A tryptophan near the start of the target's chain offers its broad ring to a binder, at a mostly helical site that also holds several acidic side chains. The target is a TPR end-of-group domain-containing protein from an uncultured Bilophila species, and the binder is a 72-residue minibinder that faces it with two helices.

Target sequence: NAFWDDAQEKYRRATEEDEHHAAAWYSWGTLLSARADAASSPEEKNAFWDNAEKKYSQSSSIKPALPAYNQACLAALRNRPLENILHYLNIALKGEELPSLRHMQDDSDLDSIRDTPEFKAFIEKVRALDRPIDKE

Starting binder: SEKIKKLLRDIILLLRIMYELIRELIEKYKKSDDDDEESEEEFEKSIKKIFRRFSLRIIKLVKEYLRELIES

Predicted structure:
Amino acid sequence: NAFWDDAQEKYRRATEEDEHHAAAWYSWGTLLSARADAASSPEEKNAFWDNAEKKYSQSSSIKPALPAYNQACLAALRNRPLENILHYLNIALKGEELPSLRHMQDDSDLDSIRDTPEFKAFIEKVRALDRPIDKE
Amino acid sequence: SEKIKKLLRDIILLLRIMYELIRELIEKYKKSDDDDEESEEEFEKSIKKIFRRFSLRIIKLVKEYLRELIES
Repeated sequence: NAFWDDAQEKYRRATEEDEHHAAAWYSWGTLLSARADAASSPEEKNAFWDNAEKKYSQSSSIKPALPAYNQACLAALRNRPLENILHYLNIALKGEELPSLRHMQDDSDLDSIRDTPEFKAFIEKVRALDRPIDKE
Repeated sequence: SEKIKKLLRDIILLLRIMYELIRELIEKYKKSDDDDEESEEEFEKSIKKIFRRFSLRIIKLVKEYLRELIES
């Protein structure tokens, strides 16, 4: 598809023009993840996922928190160990890149871990950080 | 400035990607022989997923772009 080749070429050029352009790597990964969502064969889907992980890793090497939520989502979609998924979520939280509680609770990408005690504990940790500061 | 141009370029490309994904999805839905509640629900889920994939990134880029405009 000519559009997709052109879009990827633009991201390739952006990363070449500024090798520290974490946002370009992250956006490229997001493109690949979206193409995986649309892919009909498991082989094509896995190929897009593999490439998305590589692009997110390049982004992470520059700004670890920037792609972290998407890395968590991709890990969940690929049925990676729960520890890996929570690792990425905590990186996103620590770097202030975590989306809202509503976003995470509504995100179907995270359905596989939604009912686990570990994810519920993570959500409660985030909820506690959103409370108004209490006086002593 | 060069930073502002890069931010605008990034935003525009993400919007074009979303447009192409949505366009392809609409074409797929229109070619479907299934015109029922299940097909409509699946279409809506797919649209929502596209927005969810890109909204976080686009909003952050727009905030950065506006911030750079104010500071320039």

All structures and binding outcomes here are computed, and none has been checked by experiment. Each variant makes a few swaps in the template, meaning the best design so far. Residues belong to the binder unless marked as the target's.

## Variant 1

Would L14→V + E20→M + L21→H bind more weakly than the template, or more strongly?

Prediction: Much more weakly, most likely. In the first helix, L21 rests against target W4 and A34. Histidine leaves the tryptophan, lying against target D37 and hydrogen-bonding to the backbone of target A34. M20 keeps the contacts with target F3 and W4, and V14 remains peripheral. The binder shifts and F54 loses its contacts, so a polar ring may be a poor substitute for leucine here.

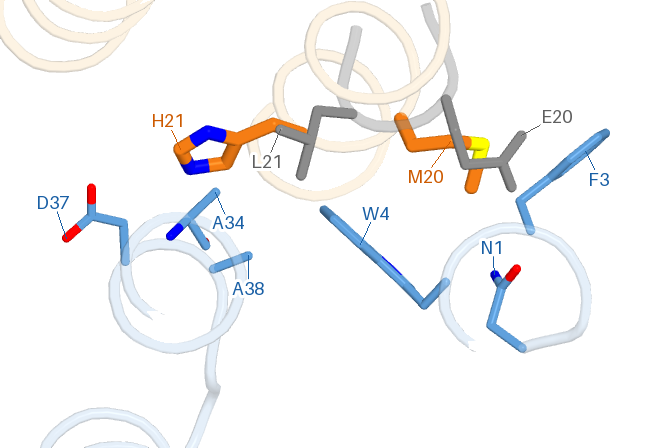
L21→H and E20→M near target F3, W4, A34 and D37, with old side chains gray, new ones orange and target residues blue. Throughout, dashed lines are the polar contacts of just the one model drawn; the description keeps to bonds found in a majority of the models.

## Variant 2

Relative to the template, is L14→F + R53→H + L56→W a tighter or a looser binder?

Prediction: Far looser. R53, in the second helix, forms salt bridges with target D37 and D109, which the shorter, mostly neutral histidine gives up. F14 now meets target S27, and W56 extends from target P99 to Y69 and H103. The binder moves, and the added bulk apparently cannot make up for the lost charge pairing.

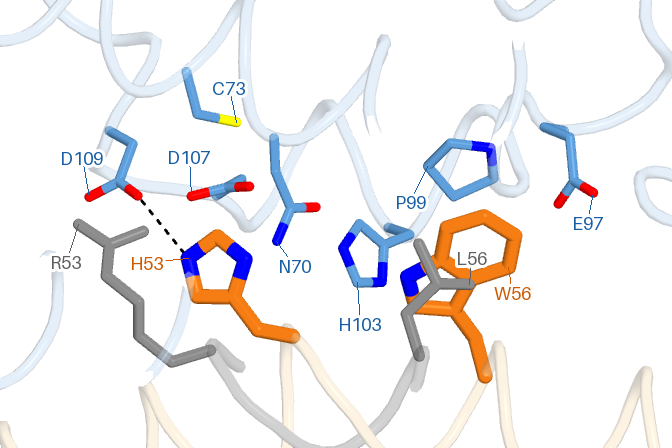
L56→W and R53→H near target N70, P99, H103 and D109.

## Variant 3

Is R53→E + R57→K worth making?

Prediction: Probably not; binding is expected to fall sharply. E53 puts a negative charge beside target D37, D107 and D109, likely turning attraction into repulsion. K57 touches target T30 but lacks the arginine's hydrogen bond to target S27. The binder settles differently, and new salt bridges farther along the helix do not rescue it.

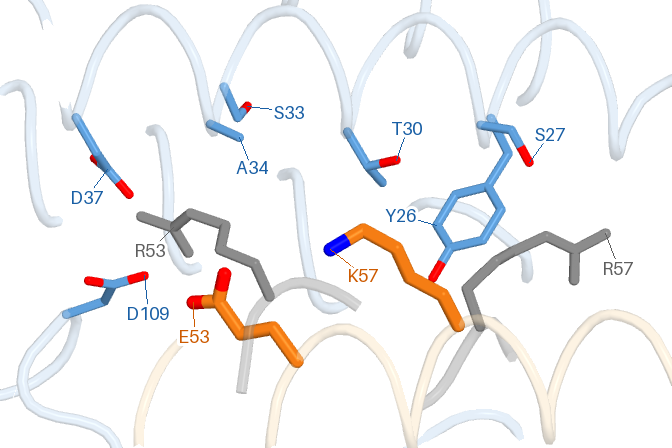
R53→E and R57→K near target S27, T30, D37 and D109.

## Variant 4

Is E24→Q + R52→E + F54→Y beneficial, detrimental or neutral?

Prediction: Strongly detrimental. Q24 stays against target W4 but loses the hydrogen bonds to it and to target N1. E52 keeps target H103 while losing target D106 and D107, unlikely partners for another acid. Y54 holds target T30 but lets go of target A34. Any of these losses could contribute.

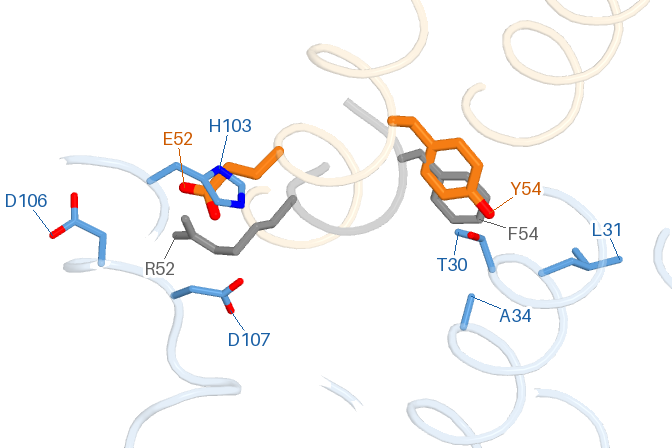
R52→E and F54→Y near target T30, A34, H103, D106 and D107.

## Variant 5

Tighter or looser binding after L13→G + K49→Y + F54→L?

Prediction: Much looser, with no reliable placement of the binder. Glycine removes the side chain that covered target A7, K10 and Y11. Tyrosine removes the charge that paired with target D37 and D109, and leucine replaces the ring over target T30 and A34. The new contacts are unknown.

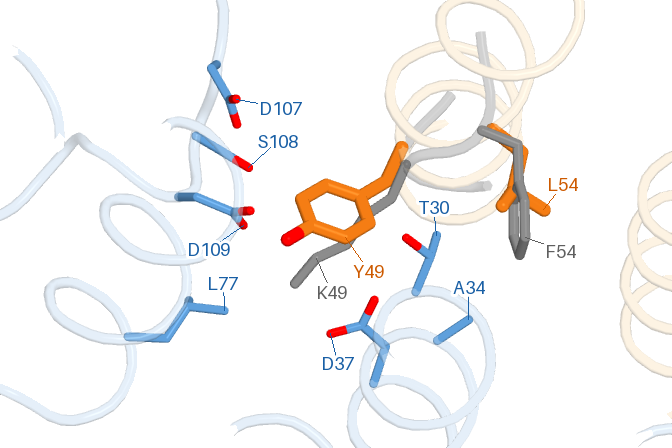
K49→Y and F54→L overlaid on the template's pose, near target T30, A34, D37 and D109.

## Variant 6

Would E20→Q + E24→D + F54→K weaken or strengthen binding?

Prediction: Weaken it greatly, most likely, and the binding position becomes uncertain. E20 and E24 both lie against target W4 in the template. Aspartate may be too short for the hydrogen bonds E24 makes, and lysine would bring a charge to the uncharged target T30 and A34. The mild change at position 20 cannot be judged separately.

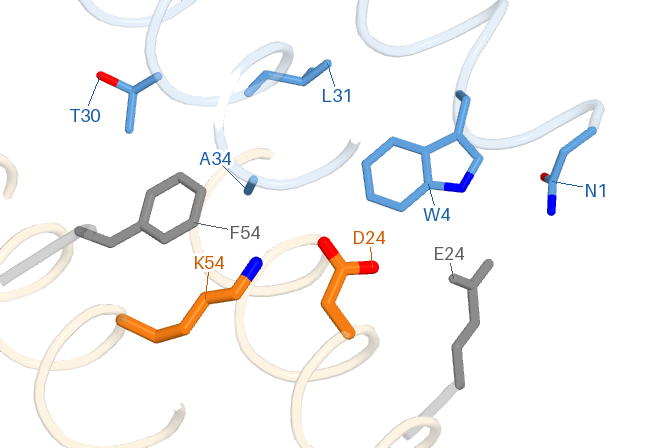
F54→K and E24→D overlaid on the template's pose, near target N1, W4, T30 and A34.

## Variant 7

Compared with the template, does I12→V + F54→Q bind more tightly or more loosely?

Prediction: Far more loosely. Position 12 has no lasting contact with the target before or after, which points to position 54. Glutamine only grazes target Y26 and T30, where phenylalanine sat firmly on target T30 and A34. The binder shifts, and R16 and I17 leave target F3, suggesting that the ring helps seat both helices.

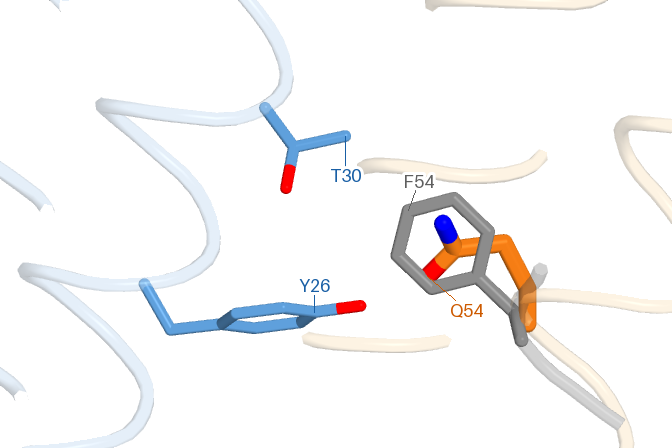
F54→Q near target Y26 and T30, with the old binder overlaid on the new pose.

## Variant 8

Would L14→Y + I17→H + F54→L pay off?

Prediction: Probably not; a steep fall is expected, and no dependable bound arrangement emerges. I17 normally nestles among target F3, W4, Y11 and L31, a greasy patch that should suit histidine poorly. Tyrosine also adds bulk near target Y11 and S27, and the F54 ring is gone again, so the cause may be shared.

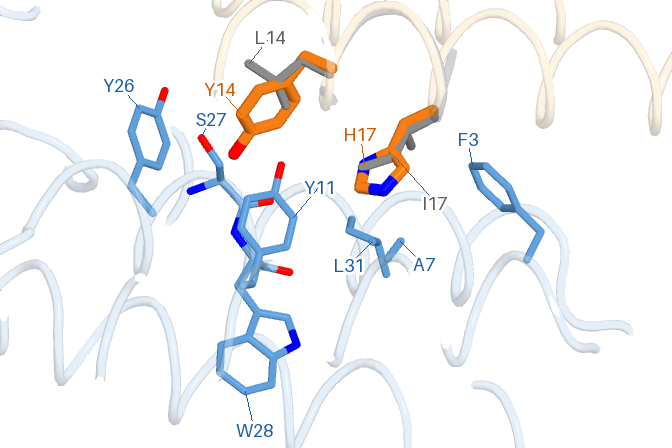
I17→H and L14→Y overlaid on the template's pose, near target F3, Y11, S27 and L31.

## Variant 9

Which label fits K6→Q + E20→Q: beneficial, detrimental or neutral?

Prediction: Beneficial. Q6 gives up the salt bridge to target D18, while Q20 lies against target F3 and W4 just as glutamate did. The contacts do not explain the gain, though a neutral amide may be more comfortable beside aromatic rings. The result suggests that E20→Q was not the main trouble in variant 6. Both swaps enter the template.

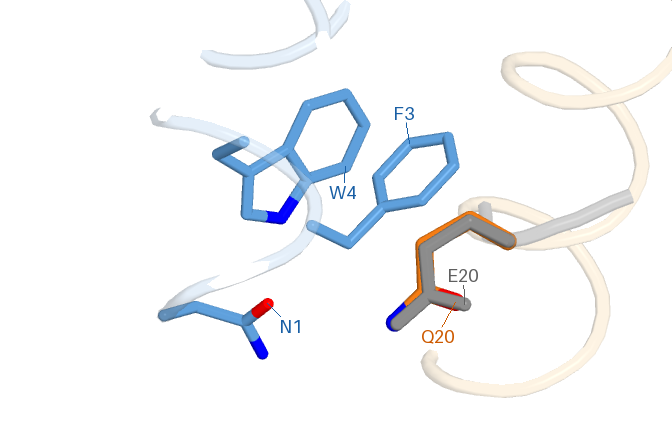
E20→Q near target N1, F3 and W4.

## Variant 10

Is binding tighter or looser with L7→R + R16→K + I17→V?

Prediction: Much looser. Valine keeps target F3, W4 and L31 but falls short of target A7 and Y11, plausibly leaving the hydrophobic patch underfilled. K16 retains the arginine's contact with target F3, and R7 brushes target H21 from a position that had no regular partner. K60 gains backbone hydrogen bonds, but the variant still loses.

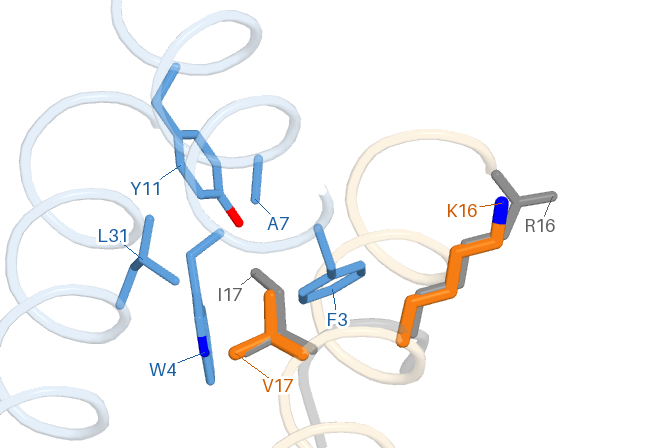
I17→V and R16→K near target F3, W4, A7, Y11 and L31.

## Variant 11

Would L7→R + K60→I be weaker than the template, or stronger?

Prediction: Much weaker, most likely. Isoleucine cannot keep the salt bridge between K60 and target E97, and hardly reaches that residue. R7 again only skims target H21. The lost charge pair is a plausible cause, but L7→R appears in both this variant and the previous one and may carry its own cost.

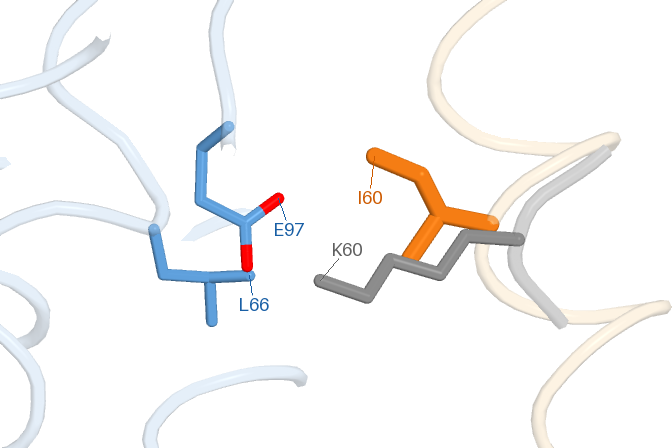
K60→I near target L66 and E97.

## Variant 12

Next to the template, is L13→V + E24→A + K49→I tighter or looser?

Prediction: Far looser, and the binder finds no convincing position. Valine shortens the side chain against target K10 and Y11, alanine cannot hydrogen-bond to target W4, and isoleucine cannot pair with target D109. Both helices are affected, so no single swap can be blamed.

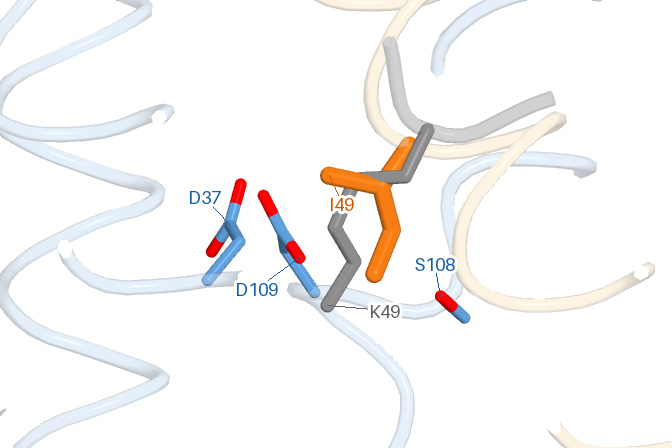
K49→I overlaid on the template's pose, near target D37, S108 and D109.

## Variant 13

Is R16→W + K49→Y a worthwhile change?

Prediction: Probably not; a large drop is expected, with the complex too uncertain to read new contacts. Tryptophan might seem a natural neighbour for target F3, which R16 touches, but it needs more room. Tyrosine again removes the lysine's charge beside target D37 and D109, echoing variants 5 and 12.

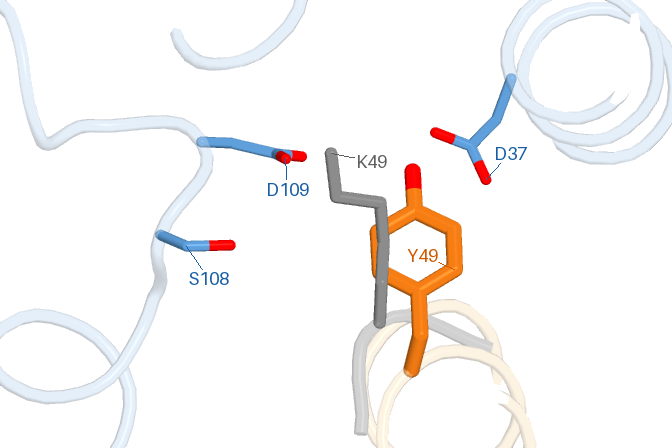
K49→Y near target D37, S108 and D109.

## Variant 14

Does L14→F + R52→A count as beneficial, detrimental or neutral?

Prediction: Strongly detrimental. In this template R52 forms a salt bridge with target D107, whereas alanine makes only glancing contact with target H103. F14 gains contact with target S27 and T30. Losing the long basic side chain probably hurts, though the phenylalanine, also present in variant 2, may contribute.

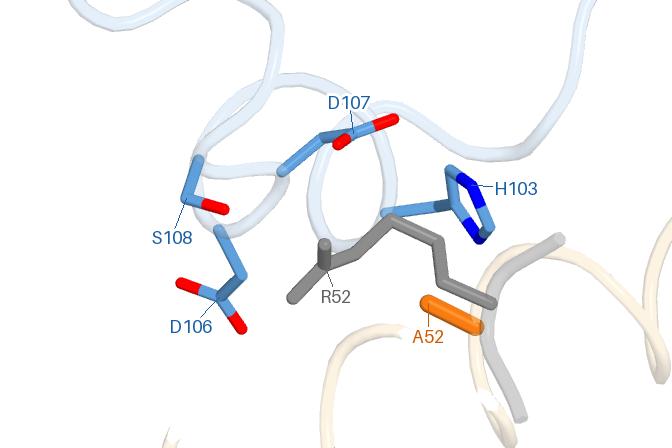
R52→A near target H103, D106 and D107.

## Variant 15

Tighter or looser after R52→D + R53→G + L56→Q?

Prediction: Much looser. The salt bridges from these arginines to target D37, D107 and D109 all disappear, and aspartate adds negative charge near an acidic surface. Q56 keeps target P99 and H103 but loses target Y69. The binder slides, plausibly because so little now matches the acidic patch.

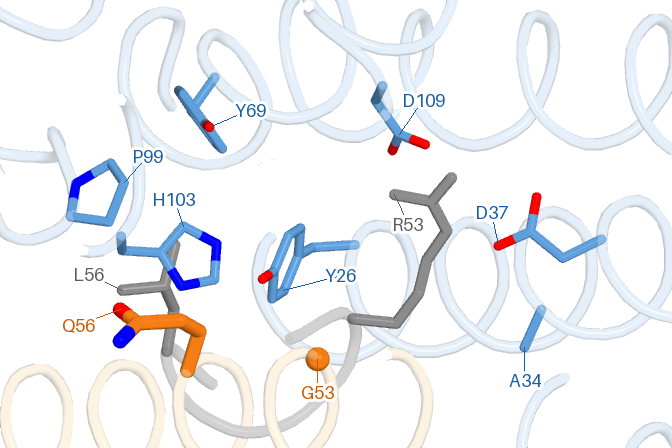
R53→G and L56→Q near target D37, Y69, P99, H103 and D109.

## Variant 16

Would I17→M + K49→L + R52→H bind more weakly or more strongly?

Prediction: Much more weakly, most likely. Methionine keeps the hydrophobic contacts except target A7. L49 still leans on target D37 but loses the salt bridge to target D109, and H52 trades the one with target D107 for a hydrogen bond. Contact largely survives, hinting that charge matters here as well as shape.

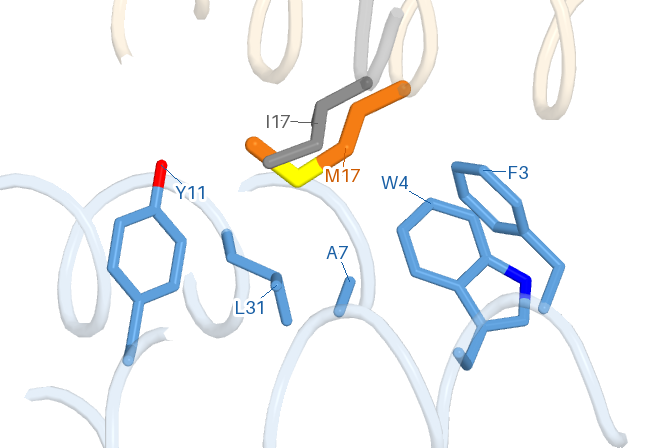
I17→M near target F3, W4, A7, Y11 and L31.

## Variant 17

Relative to the template, is R16→K + K48→G + R57→N tighter or looser?

Prediction: Tighter. R57 touched target Y26 and hydrogen-bonded to target S27. The compact asparagine keeps both, sits against target S27 and T30, and adds a hydrogen bond to the latter. K16 stays on target F3, though near the like charge of target K10, and position 48 remains out of contact. R53 gains a hydrogen bond to the backbone of target S33, while R52 loses its salt bridge. An amide matched to hydroxyl groups is an appealing explanation, but N57 is not tested alone. All three swaps enter the template.

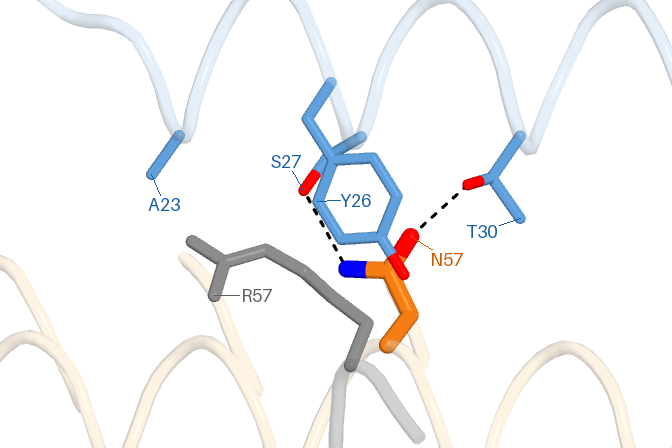
R57→N near target A23, Y26, S27 and T30.

## Variant 18

Is it worth trying L61→Q + R67→Q?

Prediction: Not for binding; little change is expected. Q61 exchanges leucine's contact with target A23 for a hydrogen bond to target S27, and Q67 drops the salt bridge to target E97. These positions may be tolerant, or the effects may cancel. The template stays as it is.

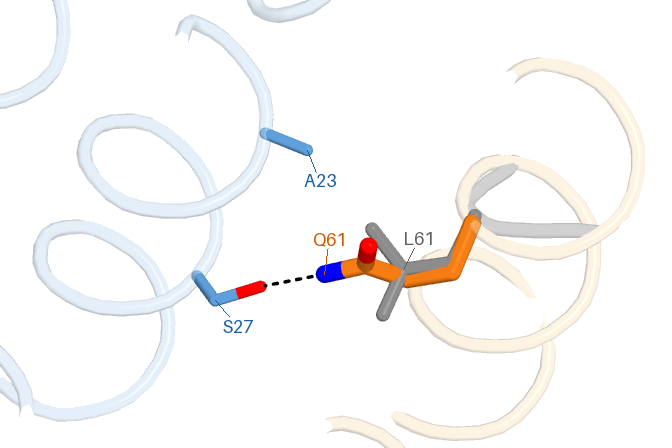
L61→Q near target A23 and S27.

## What the target wants

The best design is variant 17, carrying K6→Q + R16→K + E20→Q + K48→G + R57→N. It is predicted to bind far better than the start, with a confidently modelled interface.

Final binder: SEKIKQLLRDIILLLKIMYQLIRELIEKYKKSDDDDEESEEEFEKSIGKIFRRFSLNIIKLVKEYLRELIES

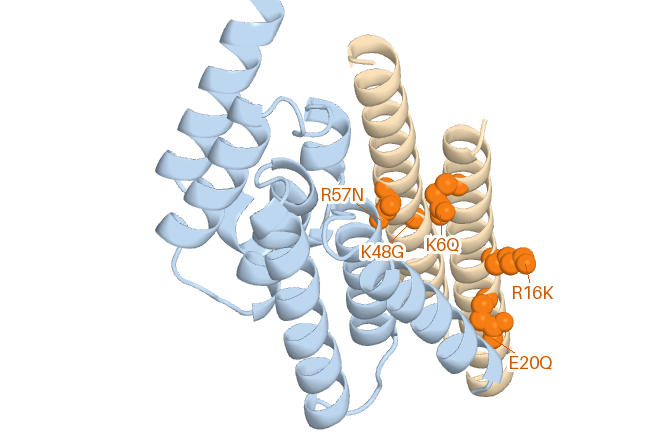
The final complex, with the target pale blue, the binder pale orange and side chains that differ from the start as orange spheres.

Because the swaps come in groups, each position's preference is an inference. On the first helix, the predictions favor L13, I17 and L21 as full-sized hydrophobic side chains over the patch formed by target F3, W4, A7, Y11 and L31. Q20 and E24 flank the tryptophan, with E24 hydrogen-bonding to it.

On the second helix, they favor long, positive side chains at 49, 52 and 53, facing target D37, D106, D107 and D109, and lysine at 60 near target E97. Phenylalanine at 54 covers target T30 and A34, leucine at 56 meets target Y69, P99 and H103, and a small amide at 57 suits target S27 and T30. The outlying salt bridges from positions 6 and 67 appear dispensable.

The predictions argue against shrinking the hydrophobic residues or making them polar, replacing F54, and removing or reversing the positive charges that face the central acidic patch.